# Fitting a nanobody to an acidic, tyrosine-rich surface

The site posed a mixed chemical problem. Its loops and strands placed tyrosine rings, which can pack against nonpolar groups, beside carboxylates and backbone amides, which need water or polar partners. A binder had to cover the first kind without stranding the second.

The target, designated telomeric repeat-binding factor 2, possibly only one domain of it: MKKKILSMLLVGTMALSMTACGSGKESGVSEAEYDKVVKERDQYKEELEEIKKKEEESKETKEFKVGETWEVDGKFKVTVNSVIATDYRNQFDESNPAAVYVINYTYENIGLKEDLYVNFESKVVDNAGKVASSYPGDTEKYPESVPTGAFCEAEVTIGVENAGSFKDYVSIYDDDYNEYSAIFNLEVQ

The starting binder, a 122-residue nanobody: QVQLQESGGGLVQAGGSLRLSCAASGTISRLDSMGWYRQAPGKERELVAGIYYDGGTRYADSVKGRFTISRDNAKNTVYLQMNSLKPEDTAVYYCAVVKNGNFRRLEDAAYWGQGTQVTVSS

Here is the predicted structure of the unmutated complex.
């Protein structure tokens, strides 16, 4: 994408330089050739503006609920499948959370060349706006990095001080280092 | 609570190699990822390489093909093999634990080491 945009700009610049050097008769450039280059430049400019607009729209943070899929076209999908409260408590953990939630989710690497890894446990804000963190649960479905075309169903466990709905903030980078962000507004189903 | 200690930095001529180590004390969960970052004077800290618990890796474009990250989960240790070093690799190198696997957001790093200086002379 960015290489194509740069190439289009360079072609347009070269065409402008050619036309600035002389008339079509003196330089051997016909009026028809000049008009074609101008049309191509204008087309590339319009395409560039559309690409810039889409890049700005892709950077907007979107919000999702359980069962809703976050998809960035051609890149990835992320869905929280369920949120369940558990009575499990880890006797060796020093925290004493008011509630422990298990988040079951699926992510798919649609078109990223690098492996995709998504973890829901680190950027959680509980019902009272307090930051929450991972809890050492008993799940066996660990998130794993997945290559293009593969998916992972995973579970993570969080502990909160204030029971109820919570927000989970997720960011994913593509191969070109563009950041895509989503907020998952979650609650027990 | 995790403490990270980097080692292996030093002075090396351009074209040379160094191997950095980062030993973690304390409990690192199976979900933790680890990364190497660097900061040159007057610049912001940037990702060099990251590694997930399962061995998957990510690299900054500037180091691909020259640097290799690896980890020994039994020793809670992450390594950075740096080959074909250039003067522009000169920086303080930091080890970090990154809980969500998003290595490019510095605020997602839960723990940082104190850093080890790497200086590459021309």
């Amino acid at each position: 994408m960015k290489k194509k945009i740069l190439s289009m700009l360079l072609v347009g610049t070269m065409a402008l330089s050619m036309t600035a050097c002389g008339s079509g008769k003196e330089s051997g450039v016909s009026e028809a050739e000049y008009d074609k280059v101008v049309k191509e430049r204008d087309q590339y400019k319009e395409e560039l503006e559309e690409i810039k607009k889409k890049e700005e729209e892709s950077k907007e943070t979107k919000e999702f609920k359980v069962g809703e899929t976050w998809e960035v076209d051609g890149k990835f999908k992320v869905t929280v499948n369920s949120v369940i409260a558990t009575d499990y408590r880890n006797q060796f953990d020093e925290s004493n959370p008011a509630a422990v939630y298990v988040i079951n989710y699926t992510y798919e690497n649609i078109g990223l060349k690098e492996d995709l890894y998504v973890n829901f446990e680190s950027k959680v804000v509980d019902n009272a706006g307090k930051v929450a963190s991972s809890y050492p649960g008993d799940t066996e479905k660990y998130p794993e990095s997945v290559p293009t075309g593969a998916f992972c169903e995973a579970e993570v466990t969080i502990g909160v001080e204030n029971a109820g709905s919570f927000k989970d903030y997720v960011s994913i980078y593509d191969d070109d280092y563009n950041e895509y962000s989503a907020i998952f507004n979650l609650e027990v189903q | 609570q995790v403490q990270l200690q980097e080692s292996g930095g030093g002075l090396v001529q351009a074209g040379g190699s160094l191997r950095l180590s980062c030993a973690a004390s304390g409990t690192i969960s199976r979900l933790d990822s680890m990364g190497w970052y660097r900061q040159a004077p007057g610049k912001e800290r940037e990702l060099v390489a990251g590694i997930y618990y399962d061995g998957g890796t990510r690299y900054a474009d500037s180091v691909k093909g020259r640097f290799t990250i690896s980890r020994d989960n039994a020793k809670n240790t992450v390594y950075l093999q740096m080959n074909s070093l250039k003067p522009e690799d000169t920086a303080v190198y930091y080890c970090a634990v990154v809980k969500n696997g998003n290595f490019r957001r510095l605020e997602d790093a839960a723990y940082w080491g104190q850093g080890t200086q790497v200086t590459v002379s021309s």

Every structure, and every verdict on whether binding rose or fell, was computed rather than measured. Numbering runs sequentially along each chain, without an antibody scheme. Mutations always refer to the binder.

## Trial 1: R30F and K99R

In CDR1, Arg30 lay against target Tyr142, while in CDR3 the Lys99 backbone hydrogen-bonded to target Asn119. The predicted change in binding was a decrease. The variant could not be placed reliably, and neither mutation could be blamed separately.

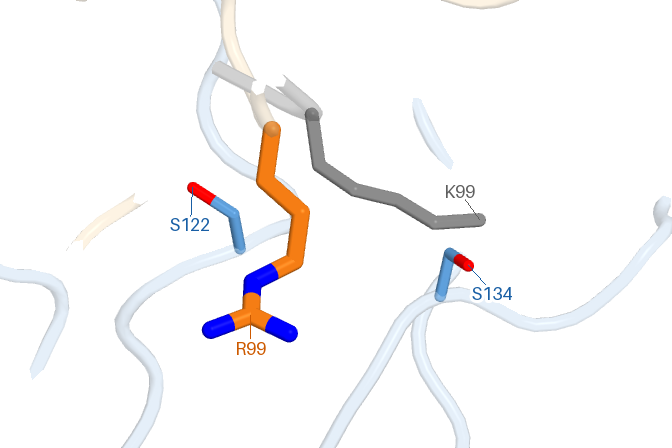
K99R overlaid on the earlier pose near Ser122 and Ser134, with the old side chain gray, the new one orange and target residues blue. Throughout, dashed lines are the polar contacts of just the one model drawn; the text counts only contacts that most of the models share.

## Trial 2: R30S and G56N

Arg30, resting on target Tyr142, was shortened, and CDR2's Gly56, which grazed target Ser145, gained a side chain. The modelled interface was plausibly less stable. No dependable pose emerged; lost packing or lost glycine flexibility might have contributed.

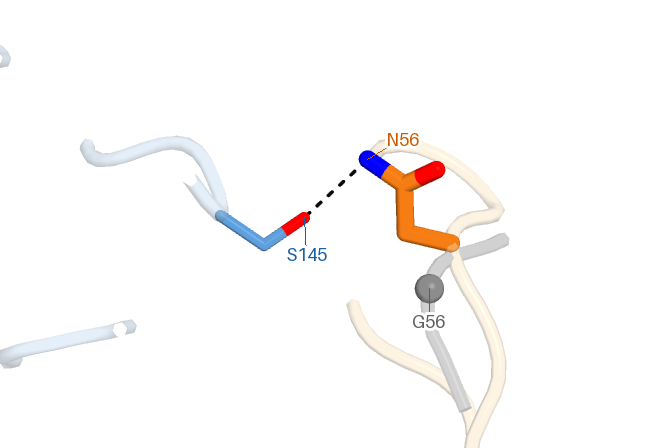
G56N beside target Ser145.

## Trial 3: D54S and R58P

In CDR2, Asp54 hydrogen-bonded to target Ser145 but sat near the like-charged Glu144. Arg58 made a salt bridge with target Glu114 and a hydrogen bond to the Asp115 backbone. Predicted affinity turned out lower. The binding mode was uncertain, but proline cannot reproduce arginine's bonds, a loss that may have outweighed any relief of repulsion.

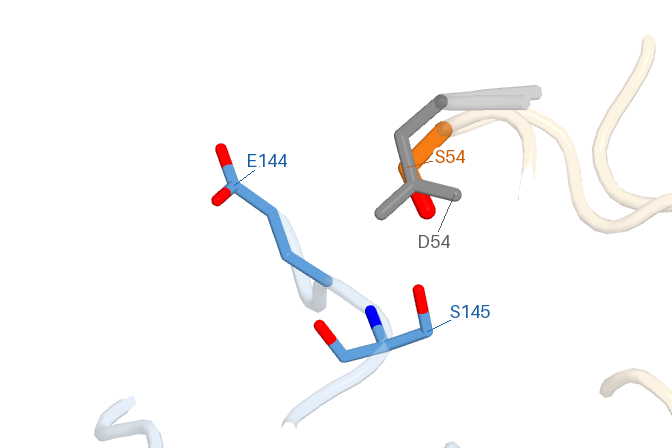
D54S overlaid on the earlier pose near target Glu144 and Ser145.

## Trial 4: S29P

Ser29 in CDR1 only brushed target Glu121. Computed binding decreased, and no trustworthy pose was found. So faint a contact explains little, although proline may have constrained the loop unfavorably.

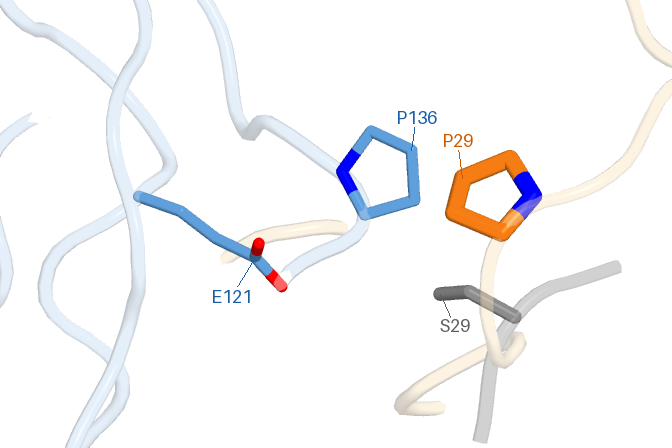
S29P with target Glu121 and Pro136.

## Trial 5: R104F

Arg104 in CDR3 leaned on target Tyr177. After the mutation, the interface was predicted to be more stable, and this became the running best.

Phe104 packed against both Tyr173 and Tyr177, suggesting that a neutral ring suited this aromatic patch. Elsewhere, binder Arg58 gained a hydrogen bond to the target's Asp174 backbone, and binder Asp61 gained hydrogen bonds to Tyr177, so the benefit may have been partly indirect.

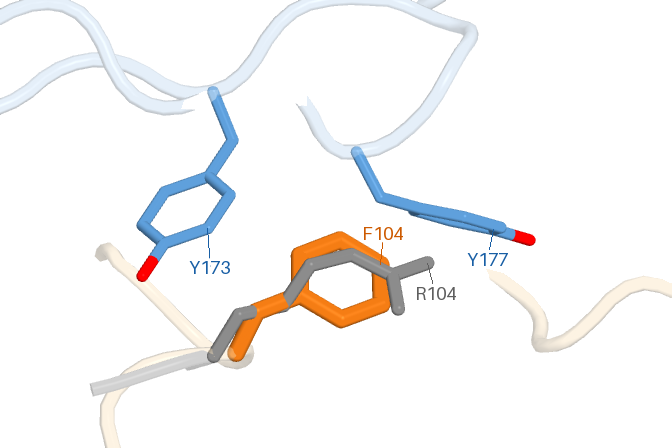
R104F with target Tyr173 and Tyr177.

## Trial 6: T57K

Thr57 in CDR2 had only marginal contact with target Glu114. Affinity was computed to be lower. Lys57 stayed just as peripheral and formed no salt bridge, leaving the loss unexplained by its contacts.

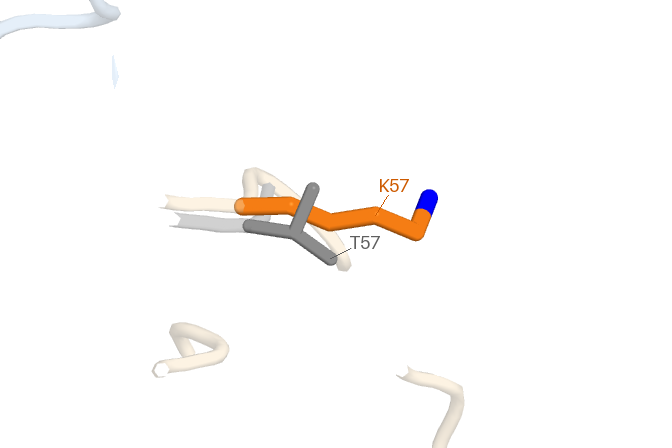
T57K, with no target residue close enough to be drawn.

## Trial 7: L31Y

Leu31 in CDR1 packed against target Glu121, Tyr142 and Pro143, and its backbone hydrogen-bonded to Tyr117. The prediction was an increase in binding, so L31Y joined R104F in the running best.

Tyr31 kept those contacts, reached Val156 and hydrogen-bonded to the Glu155 backbone. A ring with a polar tip seemed to fit this partly polar recess. Binder Glu107 also gained a salt bridge with target Lys123.

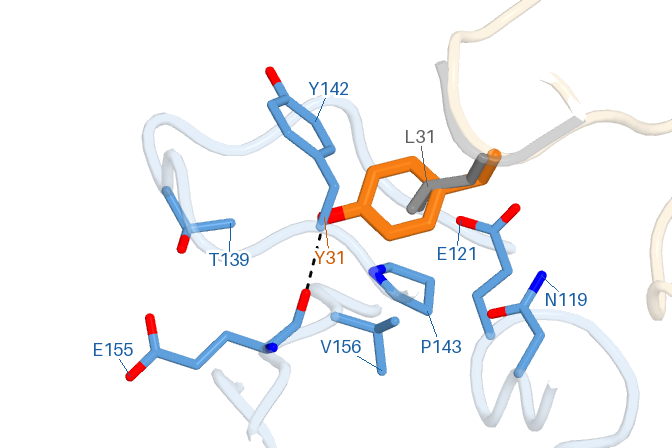
L31Y among target residues including Tyr142, Pro143, Glu155 and Val156.

## Trial 8: R30N

This time Arg30, the partner of target Tyr142, was changed alone. The modelled interface was much less stable, with no credible pose. Together with the phenylalanine and serine variants, this suggested a need for arginine's reach or positive charge beside the ring.

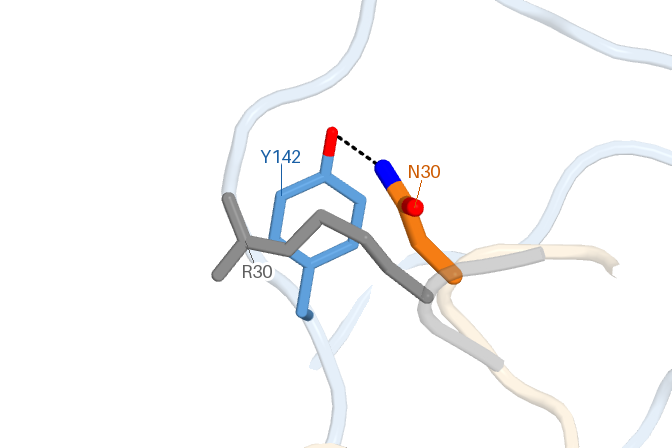
R30N next to target Tyr142.

## Trial 9: R58F and N100T

Arg58 paired with target Glu114 and bonded to the Asp174 backbone. Asn100 in CDR3 lightly touched target Asn119, Ser122, Lys123 and Tyr169. Predicted affinity fell sharply, and the complex could not be modelled with confidence. Phenylalanine cannot supply arginine's polar bonds, but either mutation could have been responsible.

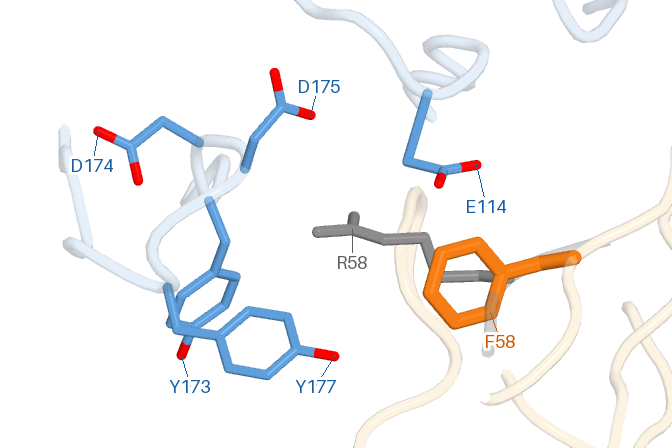
R58F near target Glu114, Tyr173, Asp174, Asp175 and Tyr177.

## Trial 10: Y31W

Tyr31 packed against target Glu121, Tyr142, Pro143 and Val156, with hydrogen bonds to Tyr117 and Glu155. The computed change in binding was a decrease.

Trp31 retained all these contacts and added packing on Asn119 and Thr139. Touching more of the target was not enough; perhaps the larger ring fitted with some strain.

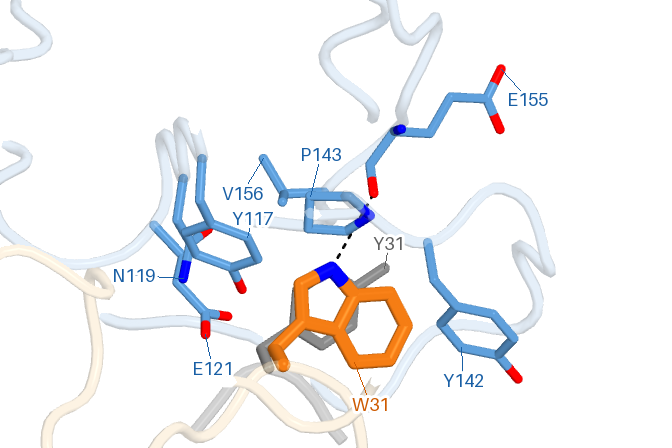
Y31W among target residues including Asn119, Glu121, Tyr142 and Pro143.

## Trial 11: D32L

Asp32 in CDR1 sat close to target Glu121, an apparently repulsive pairing. With leucine there, the interface was predicted to be far less stable, and no reliable pose remained. The contacts did not explain this, though aspartate may have supported the loop's shape.

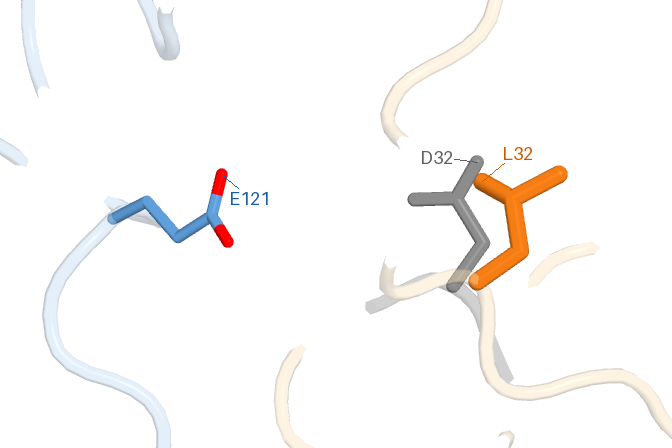
D32L beside target Glu121.

## Trial 12: Y31N

Asparagine replaced the Tyr31 ring that spanned target Glu121, Tyr142, Pro143 and Val156 and bonded to Glu155. Modelled affinity turned out much lower.

Asn31 kept the backbone bond to Tyr117 and hydrogen-bonded to Glu121, but lost Tyr142, Val156 and Glu155. Binder Glu107 lost its salt bridge, and binder Asp54 pressed against the like-charged target Glu144. The new polar bond apparently could not offset these changes.

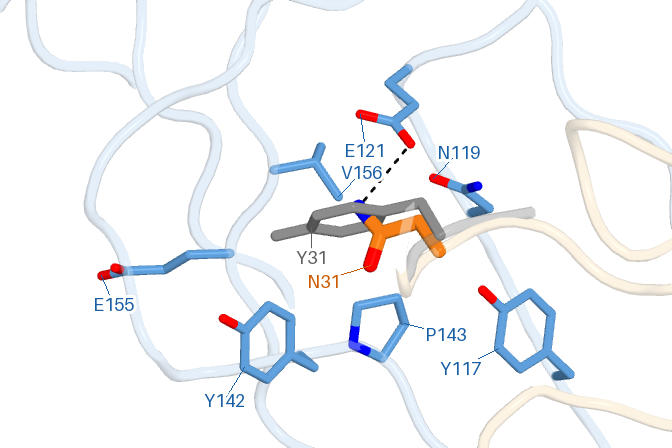
Y31N among target residues including Tyr117, Glu121, Tyr142 and Val156.

## Trial 13: N100K

Asn100, which skimmed target Asn119, Ser122, Lys123 and Tyr169, was mutated alone. Predicted binding showed a large decrease, without a convincing pose. Its light contacts offered little explanation, so asparagine may have mattered for the conformation of CDR3.

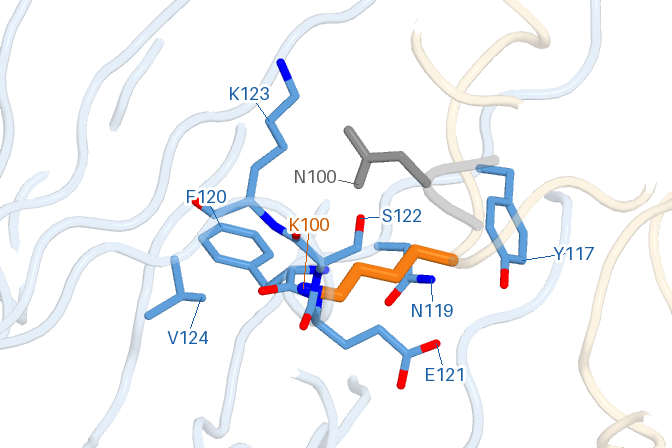
N100K overlaid on the earlier pose near target residues including Asn119, Ser122 and Lys123.

## Trial 14: Y31A and G101S

Tyr31 filled the recess around target Tyr142, Pro143 and Val156, whereas Gly101 in CDR3 scarcely reached target Tyr117. The computed interface was plausibly more stable, and both mutations entered the running best.

The pose shifted. Ala31 packed only on Pro143, but its backbone bonded to both Tyr117 and Asn119. Ser101 packed on Val118 and bonded to the Asn119 backbone, while binder Lys99 gained hydrogen bonds to target Ser122 and Ser134. Binder Arg58 lost its bond to Asp174, Asp61 its packing on Tyr177, and Lys64 its salt bridge with Glu114. The nanobody seemed to trade side-chain contacts for a closer fit along the target's loop, but neither mutation was tested alone.

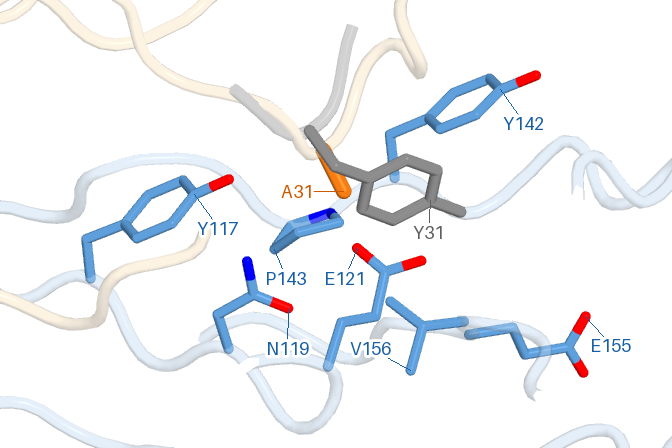
Y31A among target residues including Tyr117, Asn119, Tyr142 and Pro143.

## Trial 15: N102Y

Asn102 in CDR3 nestled against target Leu116, Ile172 and Tyr173, and hydrogen-bonded to the backbones of Tyr117 and Tyr173. Affinity was predicted to be far lower. No pose could be trusted, but a bulky ring probably disrupted this snug arrangement.

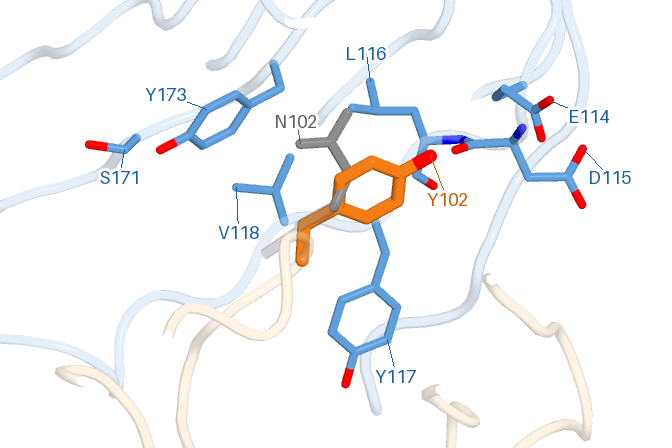
N102Y overlaid on the earlier pose near target residues including Leu116, Tyr117 and Tyr173.

## Trial 16: G56S and N100Q

Gly56 just reached target Ser145, and Asn100 now brushed target Tyr117 and Asn119. Computed binding decreased steeply, leaving the pose unresolved. Glycine and asparagine both tolerate unusual backbone angles, so loop geometry might have suffered at either position.

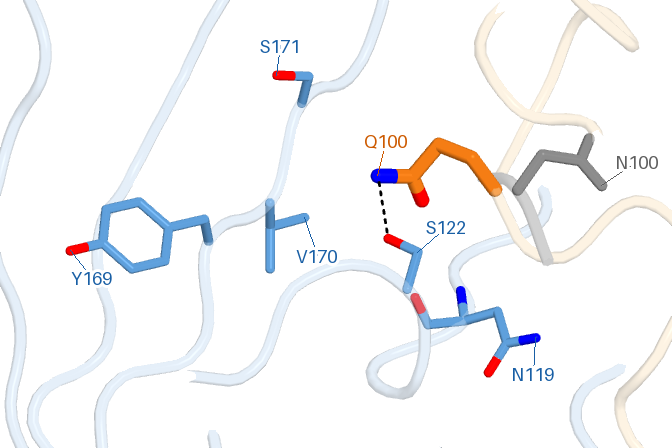
N100Q near target Asn119, Ser122, Tyr169, Val170 and Ser171.

## What this target wants from a binder

The overall best came from trial 14 and differed from the start by L31A, G101S and R104F. It had a confidently modelled interface and was predicted to bind far better than the starting nanobody.

Its sequence: QVQLQESGGGLVQAGGSLRLSCAASGTISRADSMGWYRQAPGKERELVAGIYYDGGTRYADSVKGRFTISRDNAKNTVYLQMNSLKPEDTAVYYCAVVKNSNFFRLEDAAYWGQGTQVTVSS

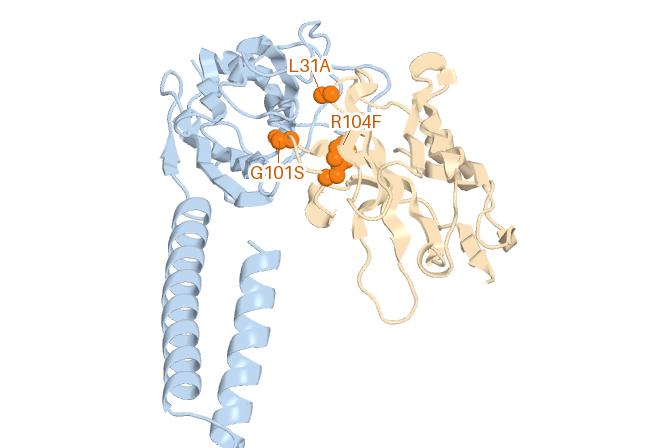
The final complex, with the target pale blue, the binder pale orange and side chains that differ from the start as orange spheres.

The predictions favored hydrogen bonds along the target's Tyr117 to Ser122 stretch, supplied by binder Ala31, Lys99, Ser101, Asn102 and Asp108. Position 31 depended on context: tyrosine did best among single changes, while alanine succeeded alongside Ser101.

Packing on tyrosines carried much of the remaining interface. Binder Arg30 lay on target Tyr142, Tyr52 on Tyr117, and Phe103 on Tyr173 and Tyr177. Phenylalanine was also favored at 104, although it was no longer a main contact in the final pose. Binder Arg105 paired with target Glu179, Asp54 bonded to Ser145, and Arg58 packed on Glu114.

The predictions argued against proline at 29, tryptophan or asparagine at 31, leucine at 32, lysine at 57 and tyrosine at 102. They favored keeping Arg30 and Asn100 and, on weaker evidence from paired mutations, Asp54, Gly56, Arg58 and Lys99.